Biochemist: Which surface does this nanobody cover on glycine cleavage system protein H from Periweissella? Both chains are numbered sequentially, with no antibody scheme.

Target: MSEKWYWTVEGADGRVRIGLTDQTRTELGDVSFVDLPKIGTVLAIGDALASIEATKAVLDFDTPFAGTVVAVNTVAIDKPSILSNSSQDDNWLVVLKN

Starting binder: AVQLQASGGGFVQPGGSLRLSCAASGFTFSRYSMGWFRQAPGKEREFVSAIVGSDDSTYYADSVKGRFTISRDNSKNTVYLQMNSLRAEDTATYYCAAKRLNAVENEHYYAYWGQGTQVTVSS

Predicted complex (target, then binder):
């Protein structure tokens, strides 16, 4: 796995959306399960951002940034296969705020 | 290296009590969810109880609700299972396990496992 498994999009008010890069999705294969932190969780660097089960791997992803979880991709919890899609509207995981 | 050491099992009569302990090392204990699972001979391993690392929320299998209590002591890196009103059907090897995040009932997603401790409930 490359060191940069994630993409980021900066939003308003210091928010950062984090999701899966094309390379990471290719290395994972088809995603069948995702576990995400609760909204309101305060994360430090090294804390878990996501756990993903997929056809090629089962991996934990550590947060690259400290912050409070202000949003999670709840559609992915119900339909994990959307995390395998190429659109950033689908393959995002969380939004953190500093 | 991560280690989980379960202890406190033994022989007890129906209606009795035991307290299981699971001492942990090698990770930031307070940030992990801890679970107890059990397996009787010839049966699938099943969820018993869990405590979530981020907020200490507790979960119990229906079969143990009201009789078992999970707790943790972060200063000792230890999770406990207080088992009261024990029944013959509670006889099993009890395993402690650790995972990150919130999906605590599915054994498949636990990364670290202890060796287990035997609980035998018999008259």
């Amino acid at each position: 796995m490359s060191e940069k498994w994630y993409w980021t999009v900066e939003g308003a008010d210091g928010r950062v959306r984090i999701g899966l890069t094309d390379q990471t999705r290719t290395e994972l294969g088809d995603v069948s399960f995702v576990d995400l932190p609760k909204i309101g969780t305060v994360l430090a660097i090294g804390d878990a951002l996501a756990s993903i089960e997929a056809t090629k791997a089962v991996l934990d992803f550590d947060t690259p940034f400290a912050g409070t979880v202000v949003a999670v991709n709840t559609v992915a919890i119900d339909k994990p296969s959307i995390l395998s899609n190429s659109s950033q509207d689908d393959n995002w995981l969380v939004v953190l705020k500093n | 290296a991560v280690q989980l050491q379960a202890s406190g099992g033994g022989f007890v009569q129906p209606g009795g009590s035991l307290r299981l302990s699971c001492a942990a090392s090698g990770f930031t204990f307070s940030r992990y969810s801890m679970g107890w699972f059990r397996q009787a001979p010839g049966k699938e391993r099943e969820f018993v109880s869990a405590i979530v690392g981020s907020d200490d929320s507790t979960y119990y299998a229906d079969s143990v609700k009201g009789r078992f209590t999970i707790s943790r002591d972060n200063s000792k890196n230890t999770v406990y299972l207080q088992m009261n009103s024990l029944r013959a059907e509670d006889t099993a090897t009890y395993y402690c396990a650790a995972k990150r995040l919130n999906a605590v009932e599915n054994e498949h997603y636990y990364a670290y496992w202890g060796q287990g401790t035997q609980v035998t409930v018999s008259s």

Structural biologist: It covers several strands and adjoining loops, where the target's F33, P37, A48 and A50 offer nonpolar surface among charged residues such as D35, K38, D47 and E53. All structures and binding changes here are computed predictions, unconfirmed by measurement.

Biochemist: Would the replacement A111->N in the binder's CDR3 disrupt binding?

Structural biologist: No, predicted binding looks undisturbed. A111 has no steady contact, and asparagine only grazes the target's D60. Binder L101 also gains packing on target S51, with no clear benefit, so the start remains the running best.

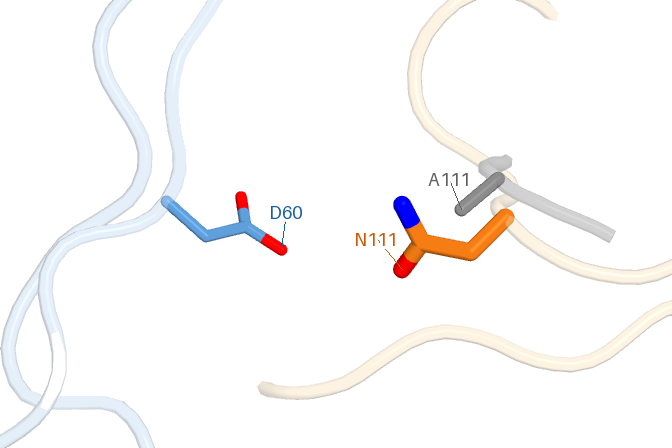
A111->N near target D60, with the old side chain gray, the new one orange and target residues blue. Only one of the repeated predictions is pictured each time, with dashes for its possible hydrogen bonds; a bond that most other predictions lack is treated as absent in the text.

Biochemist: Do R31->K, S54->D and A111->N together cost us any binding?

Structural biologist: No, this design gains predicted binding and becomes the running best. In CDR1, lysine keeps arginine's packing and salt bridge with target D47. In CDR2, position 54 goes from no steady contact to brushing target T41, while N111 again grazes target D60. Elsewhere, binder S57 gains a hydrogen bond to target K38, R100 a salt bridge to target D60, and L101 packing on target S51. These may explain the gain, but no single replacement can take credit.

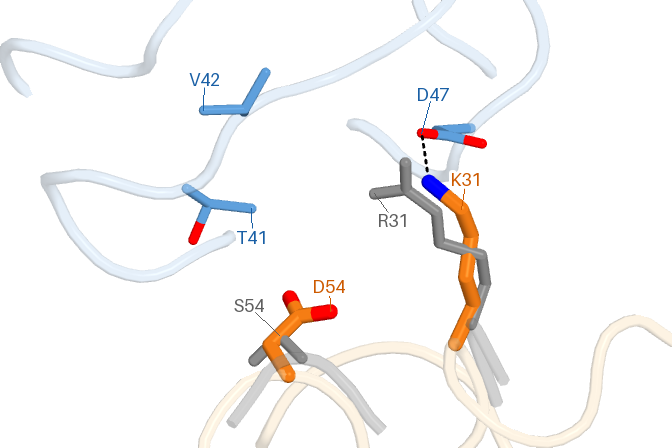
R31->K and S54->D with target T41, V42 and D47.

Biochemist: Is the design with K31->L, K99->R and N102->D stronger or weaker than the running best?

Structural biologist: Much weaker, by prediction, with no reliable placement on the target. Binder K31 and K99 form salt bridges with target D47 and D35, while N102 hydrogen-bonds to target D35 and L36. Removing a positive charge and adding a negative one near those acids is plausibly unfavorable, though the effects cannot be separated.

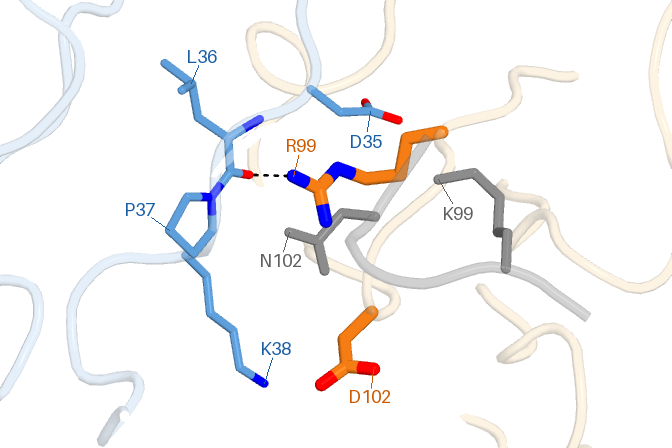
N102->D and K99->R with target D35, L36, P37 and K38.

Biochemist: Would L101->F, A103->T and H108->E make the binder better?

Structural biologist: Probably not; the prediction is far worse and the binding geometry uncertain. In the running best, L101 nestles against target D35, P37, A48, A50 and S51, A103 lies on target F33 and D35, and H108 hydrogen-bonds to target E53. Larger side chains may crowd the first two sites, and glutamate may repel E53.

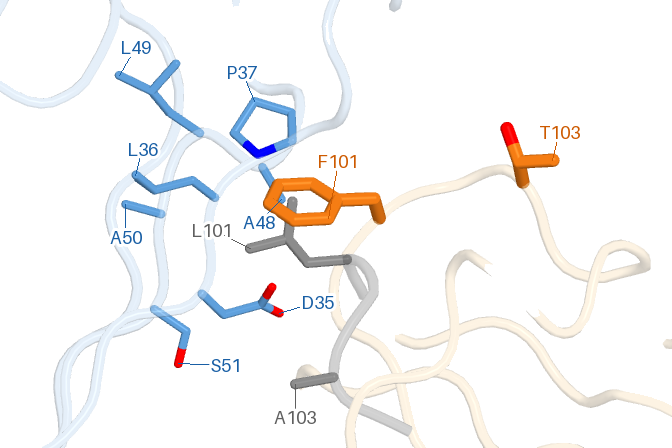
L101->F and A103->T with target D35, P37, A48, A50 and S51.

Biochemist: Would K99->R, R100->S and Y109->F disrupt binding?

Structural biologist: Yes, predicted binding is severely disrupted, leaving no trustworthy complex. Serine cannot reproduce R100's salt bridges to target D60 and D62, and phenylalanine lacks tyrosine's hydroxyl for hydrogen bonding to target E53. Arginine at 99 keeps the charge facing target D35 but changes its shape. Which matters most is unresolved.

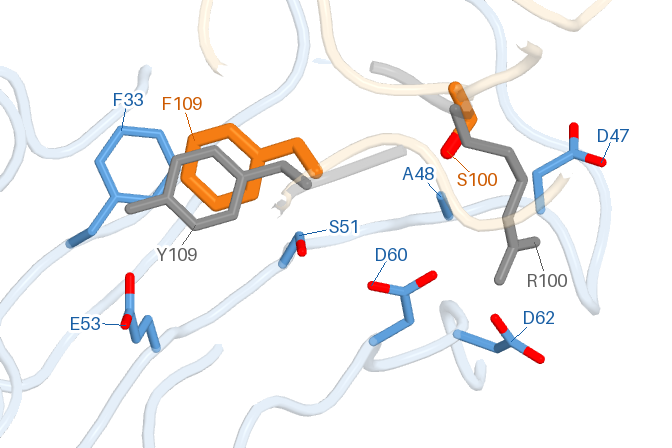
R100->S and Y109->F laid onto the earlier design's pose, with target F33, E53, D60 and D62.

Biochemist: Does L101->W alone cost us anything?

Structural biologist: Yes, a great deal of predicted binding is lost, and no convincing arrangement emerges. Leucine fits against the target's P37, A48 and A50, so I infer that tryptophan is too bulky there, despite being hydrophobic.

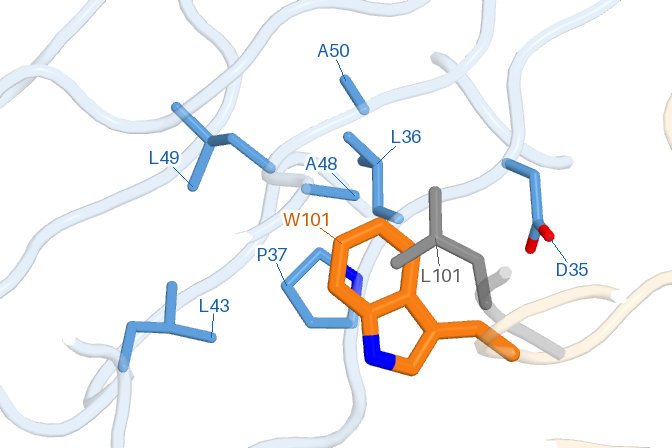
L101->W with target D35, P37, A48 and A50.

Biochemist: Is the Y109->L design stronger or weaker than the running best?

Structural biologist: Far stronger in the prediction, and it becomes the running best. Tyrosine packs against target F33 and E53 and hydrogen-bonds to E53; leucine keeps F33 and meets target S51 instead. Binder N106 now lies against F33 and hydrogen-bonds to E53, and binder H108 packs against E53, although S57 loses its bond to target K38. The smaller side chain may let CDR3 settle more snugly.

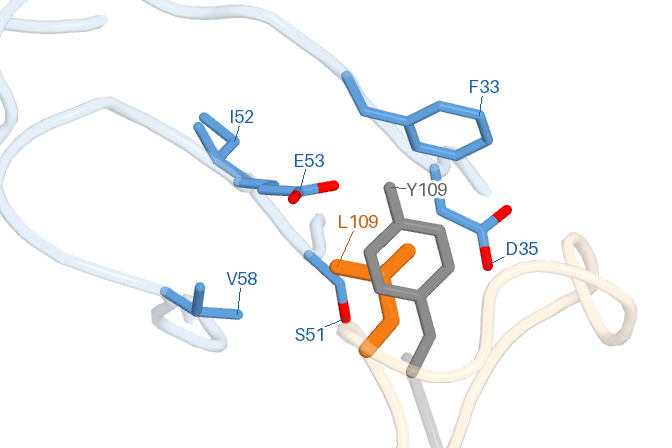
Y109->L with target F33, S51 and E53.

Biochemist: Would H108->G improve on that?

Structural biologist: Probably not; it looks far worse, with no dependable modelled position. Glycine removes the ring that rests on target E53 and may also loosen the loop.

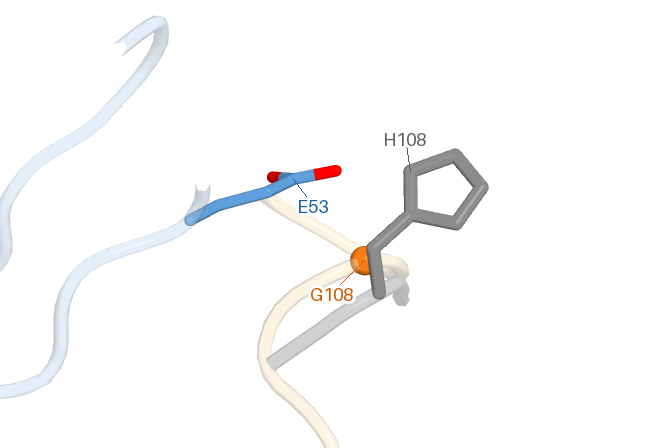
H108->G with target E53.

Biochemist: Would N102->G disrupt binding?

Structural biologist: Yes, predicted binding falls sharply, and the placement becomes uncertain. N102 hydrogen-bonds through its backbone to target D35, bonds to the backbone of target L36 and leans on target K38. Glycine could keep backbone bonds in principle, so the missing side chain or added flexibility is the likely problem.

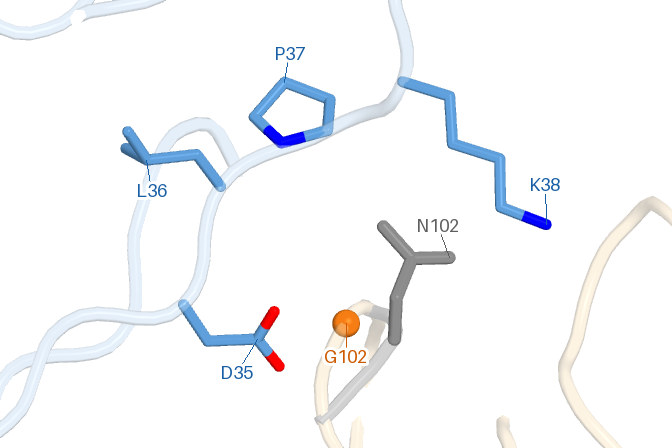
N102->G laid onto the earlier design's pose, with target D35, L36, P37 and K38.

Biochemist: Does R100->H cost us any binding?

Structural biologist: Yes, the expected loss is large, with no well-defined complex. Arginine lies across target A48 and forms salt bridges with target D60 and D62. Histidine is shorter and mostly neutral, so it probably cannot serve those acids.

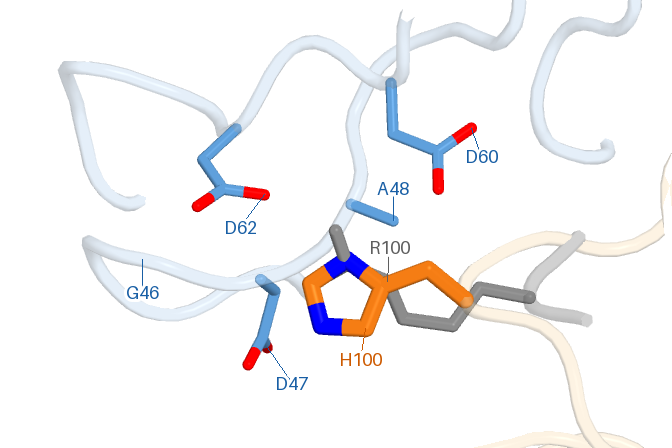
R100->H with target A48, D60 and D62.

Biochemist: Is the L101->I design a stronger or weaker binder?

Structural biologist: Much weaker, as computed, and it cannot be placed reliably. Isoleucine matches leucine's size but branches closer to the backbone. Together with the tryptophan result, this suggests that the patch around target P37, A48 and A50 selects for shape as well as hydrophobicity.

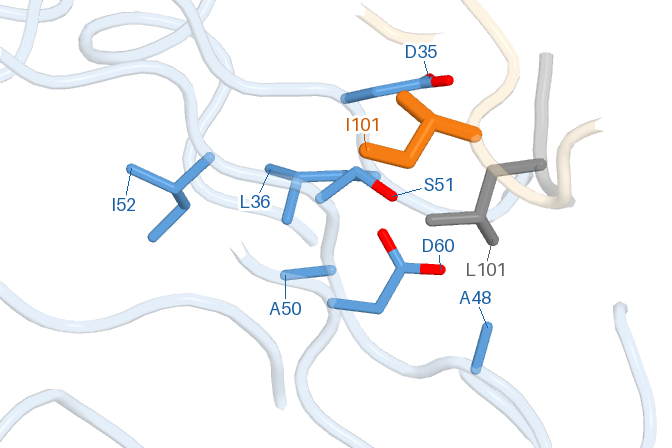
L101->I laid onto the earlier design's pose, with target D35, A48, A50 and S51.

Biochemist: Would D54->V, A103->H and H108->W make the binder better?

Structural biologist: Probably not; it is predicted to be far worse. Valine loses aspartate's faint contact with target T41. Histidine keeps alanine's packing on target F33 and D35 and its backbone bond to D35. Tryptophan only skims target E53 and V58, where H108 packs against E53. That poorer packing may contribute, but this design does not isolate it.

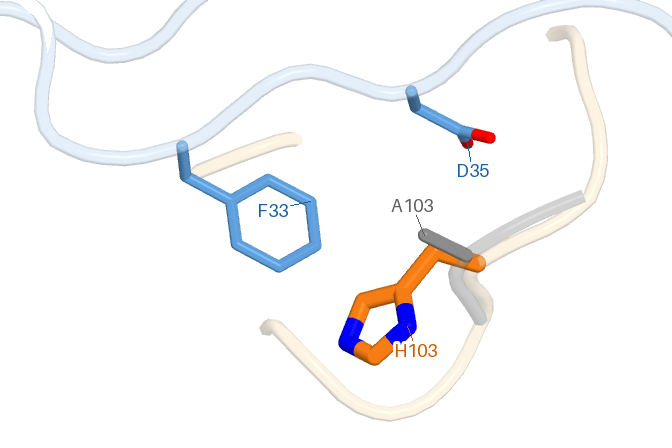
A103->H with target F33 and D35.

Biochemist: Would A103->N disrupt binding?

Structural biologist: Yes, modelled binding suffers greatly. Asparagine keeps the backbone bond and packing with target D35 but loses alanine's contact with target F33. New packing of binder L101 on target L36 does not compensate. A small methyl group seems to suit that aromatic neighbor better than a polar amide.

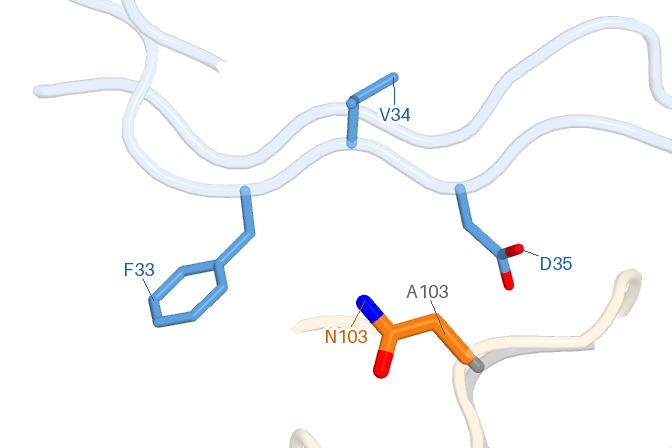
A103->N with target F33, V34 and D35.

Biochemist: Do R100->G, H108->A and L109->V cost us anything?

Structural biologist: Yes, predicted binding drops steeply, without a credible bound arrangement. Each replacement shortens a contacting side chain: R100 reaches target D60 and D62, H108 target E53, and L109 target F33 and S51. Lost charge and packing are plausible causes, but valine's own effect is unknown.

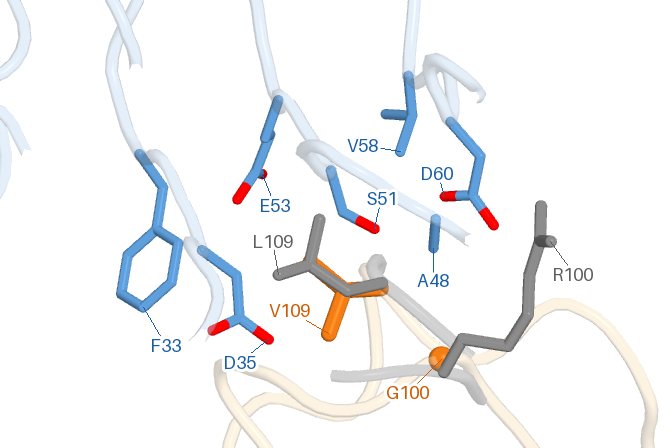
R100->G and L109->V laid onto the earlier design's pose, with target F33, A48, S51 and D60.

Biochemist: With R100->N, L101->K and A103->M, is the binder stronger or weaker than the running best?

Structural biologist: Far weaker, by prediction, and its new contacts are too uncertain to read. Asparagine removes the charge facing target D60 and D62, lysine brings a charge to leucine's largely nonpolar site, and methionine may crowd alanine's place by target F33. Any of these could contribute.

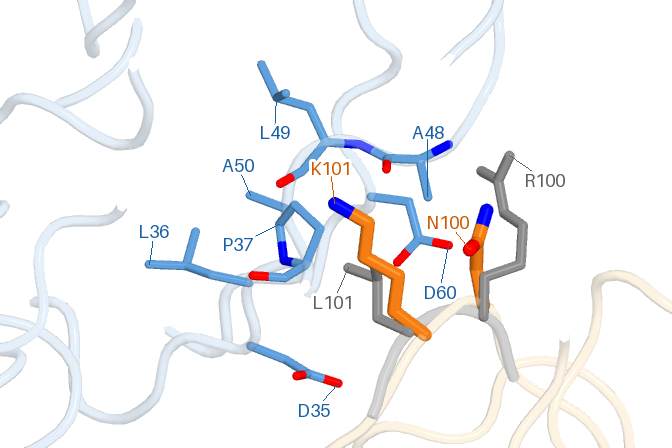
L101->K and R100->N laid onto the earlier design's pose, with target D35, P37, A48, A50 and D60.

Biochemist: Would N106->T make the binder better?

Structural biologist: Probably not; it looks far worse, and the modelled complex is unreliable. N106 rests on target F33 while hydrogen-bonding to target E53. Threonine is also polar, but its shorter, branched side chain may be unable to do both.

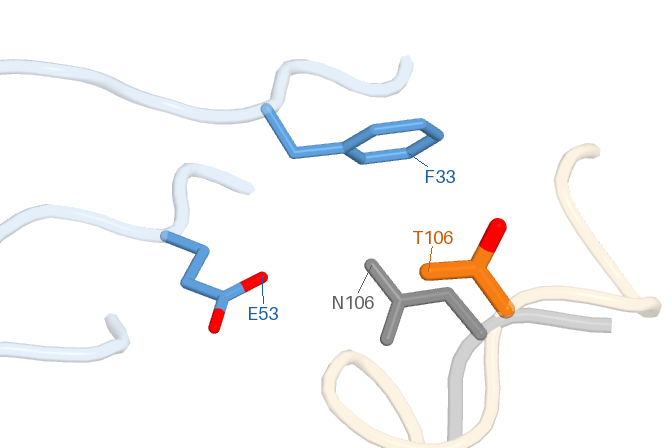
N106->T with target F33 and E53.

Biochemist: Which design ranks highest overall?

Structural biologist: The one carrying R31->K, S54->D, Y109->L and A111->N. It is predicted to bind far better than the start, with a confidently modelled interface.

Its sequence: AVQLQASGGGFVQPGGSLRLSCAASGFTFSKYSMGWFRQAPGKEREFVSAIVGDDDSTYYADSVKGRFTISRDNSKNTVYLQMNSLRAEDTATYYCAAKRLNAVENEHLYNYWGQGTQVTVSS

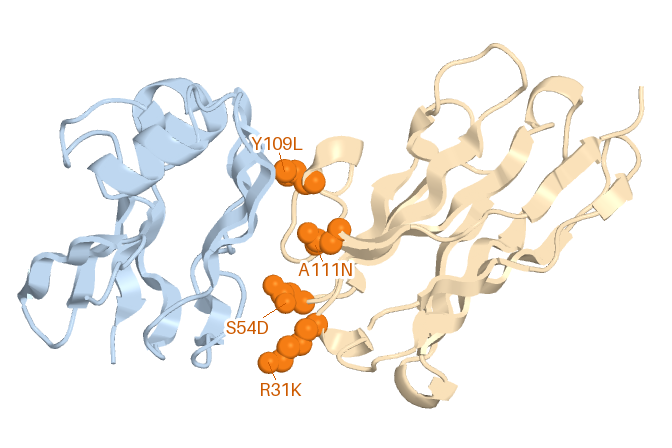
The whole final complex, with the target pale blue, the binder pale orange and side chains that differ from the start as orange spheres.

Biochemist: So what does this target want from a binder?

Structural biologist: The predictions favor a closely fitting CDR3. That means leucine at 101 against the target's P37, A48 and A50, asparagine at 102 along its D35 to K38, and a small alanine at 103 beside its F33, with backbone hydrogen bonds from 102 and 103 to target D35. Around target F33 and E53, they favor the binder's N106 amide, its H108 ring, and leucine over tyrosine at 109.

They also favor complementary charges, especially a long, positive arginine at 100 for target D60 and D62. Binder K31, K99 and D55 pair with target D47, D35 and K38, respectively, though no design isolates their value. They disfavor extra bulk or altered branching at 101, a polar amide at 103, glycine at 102 or 108, threonine at 106, and giving up arginine at 100.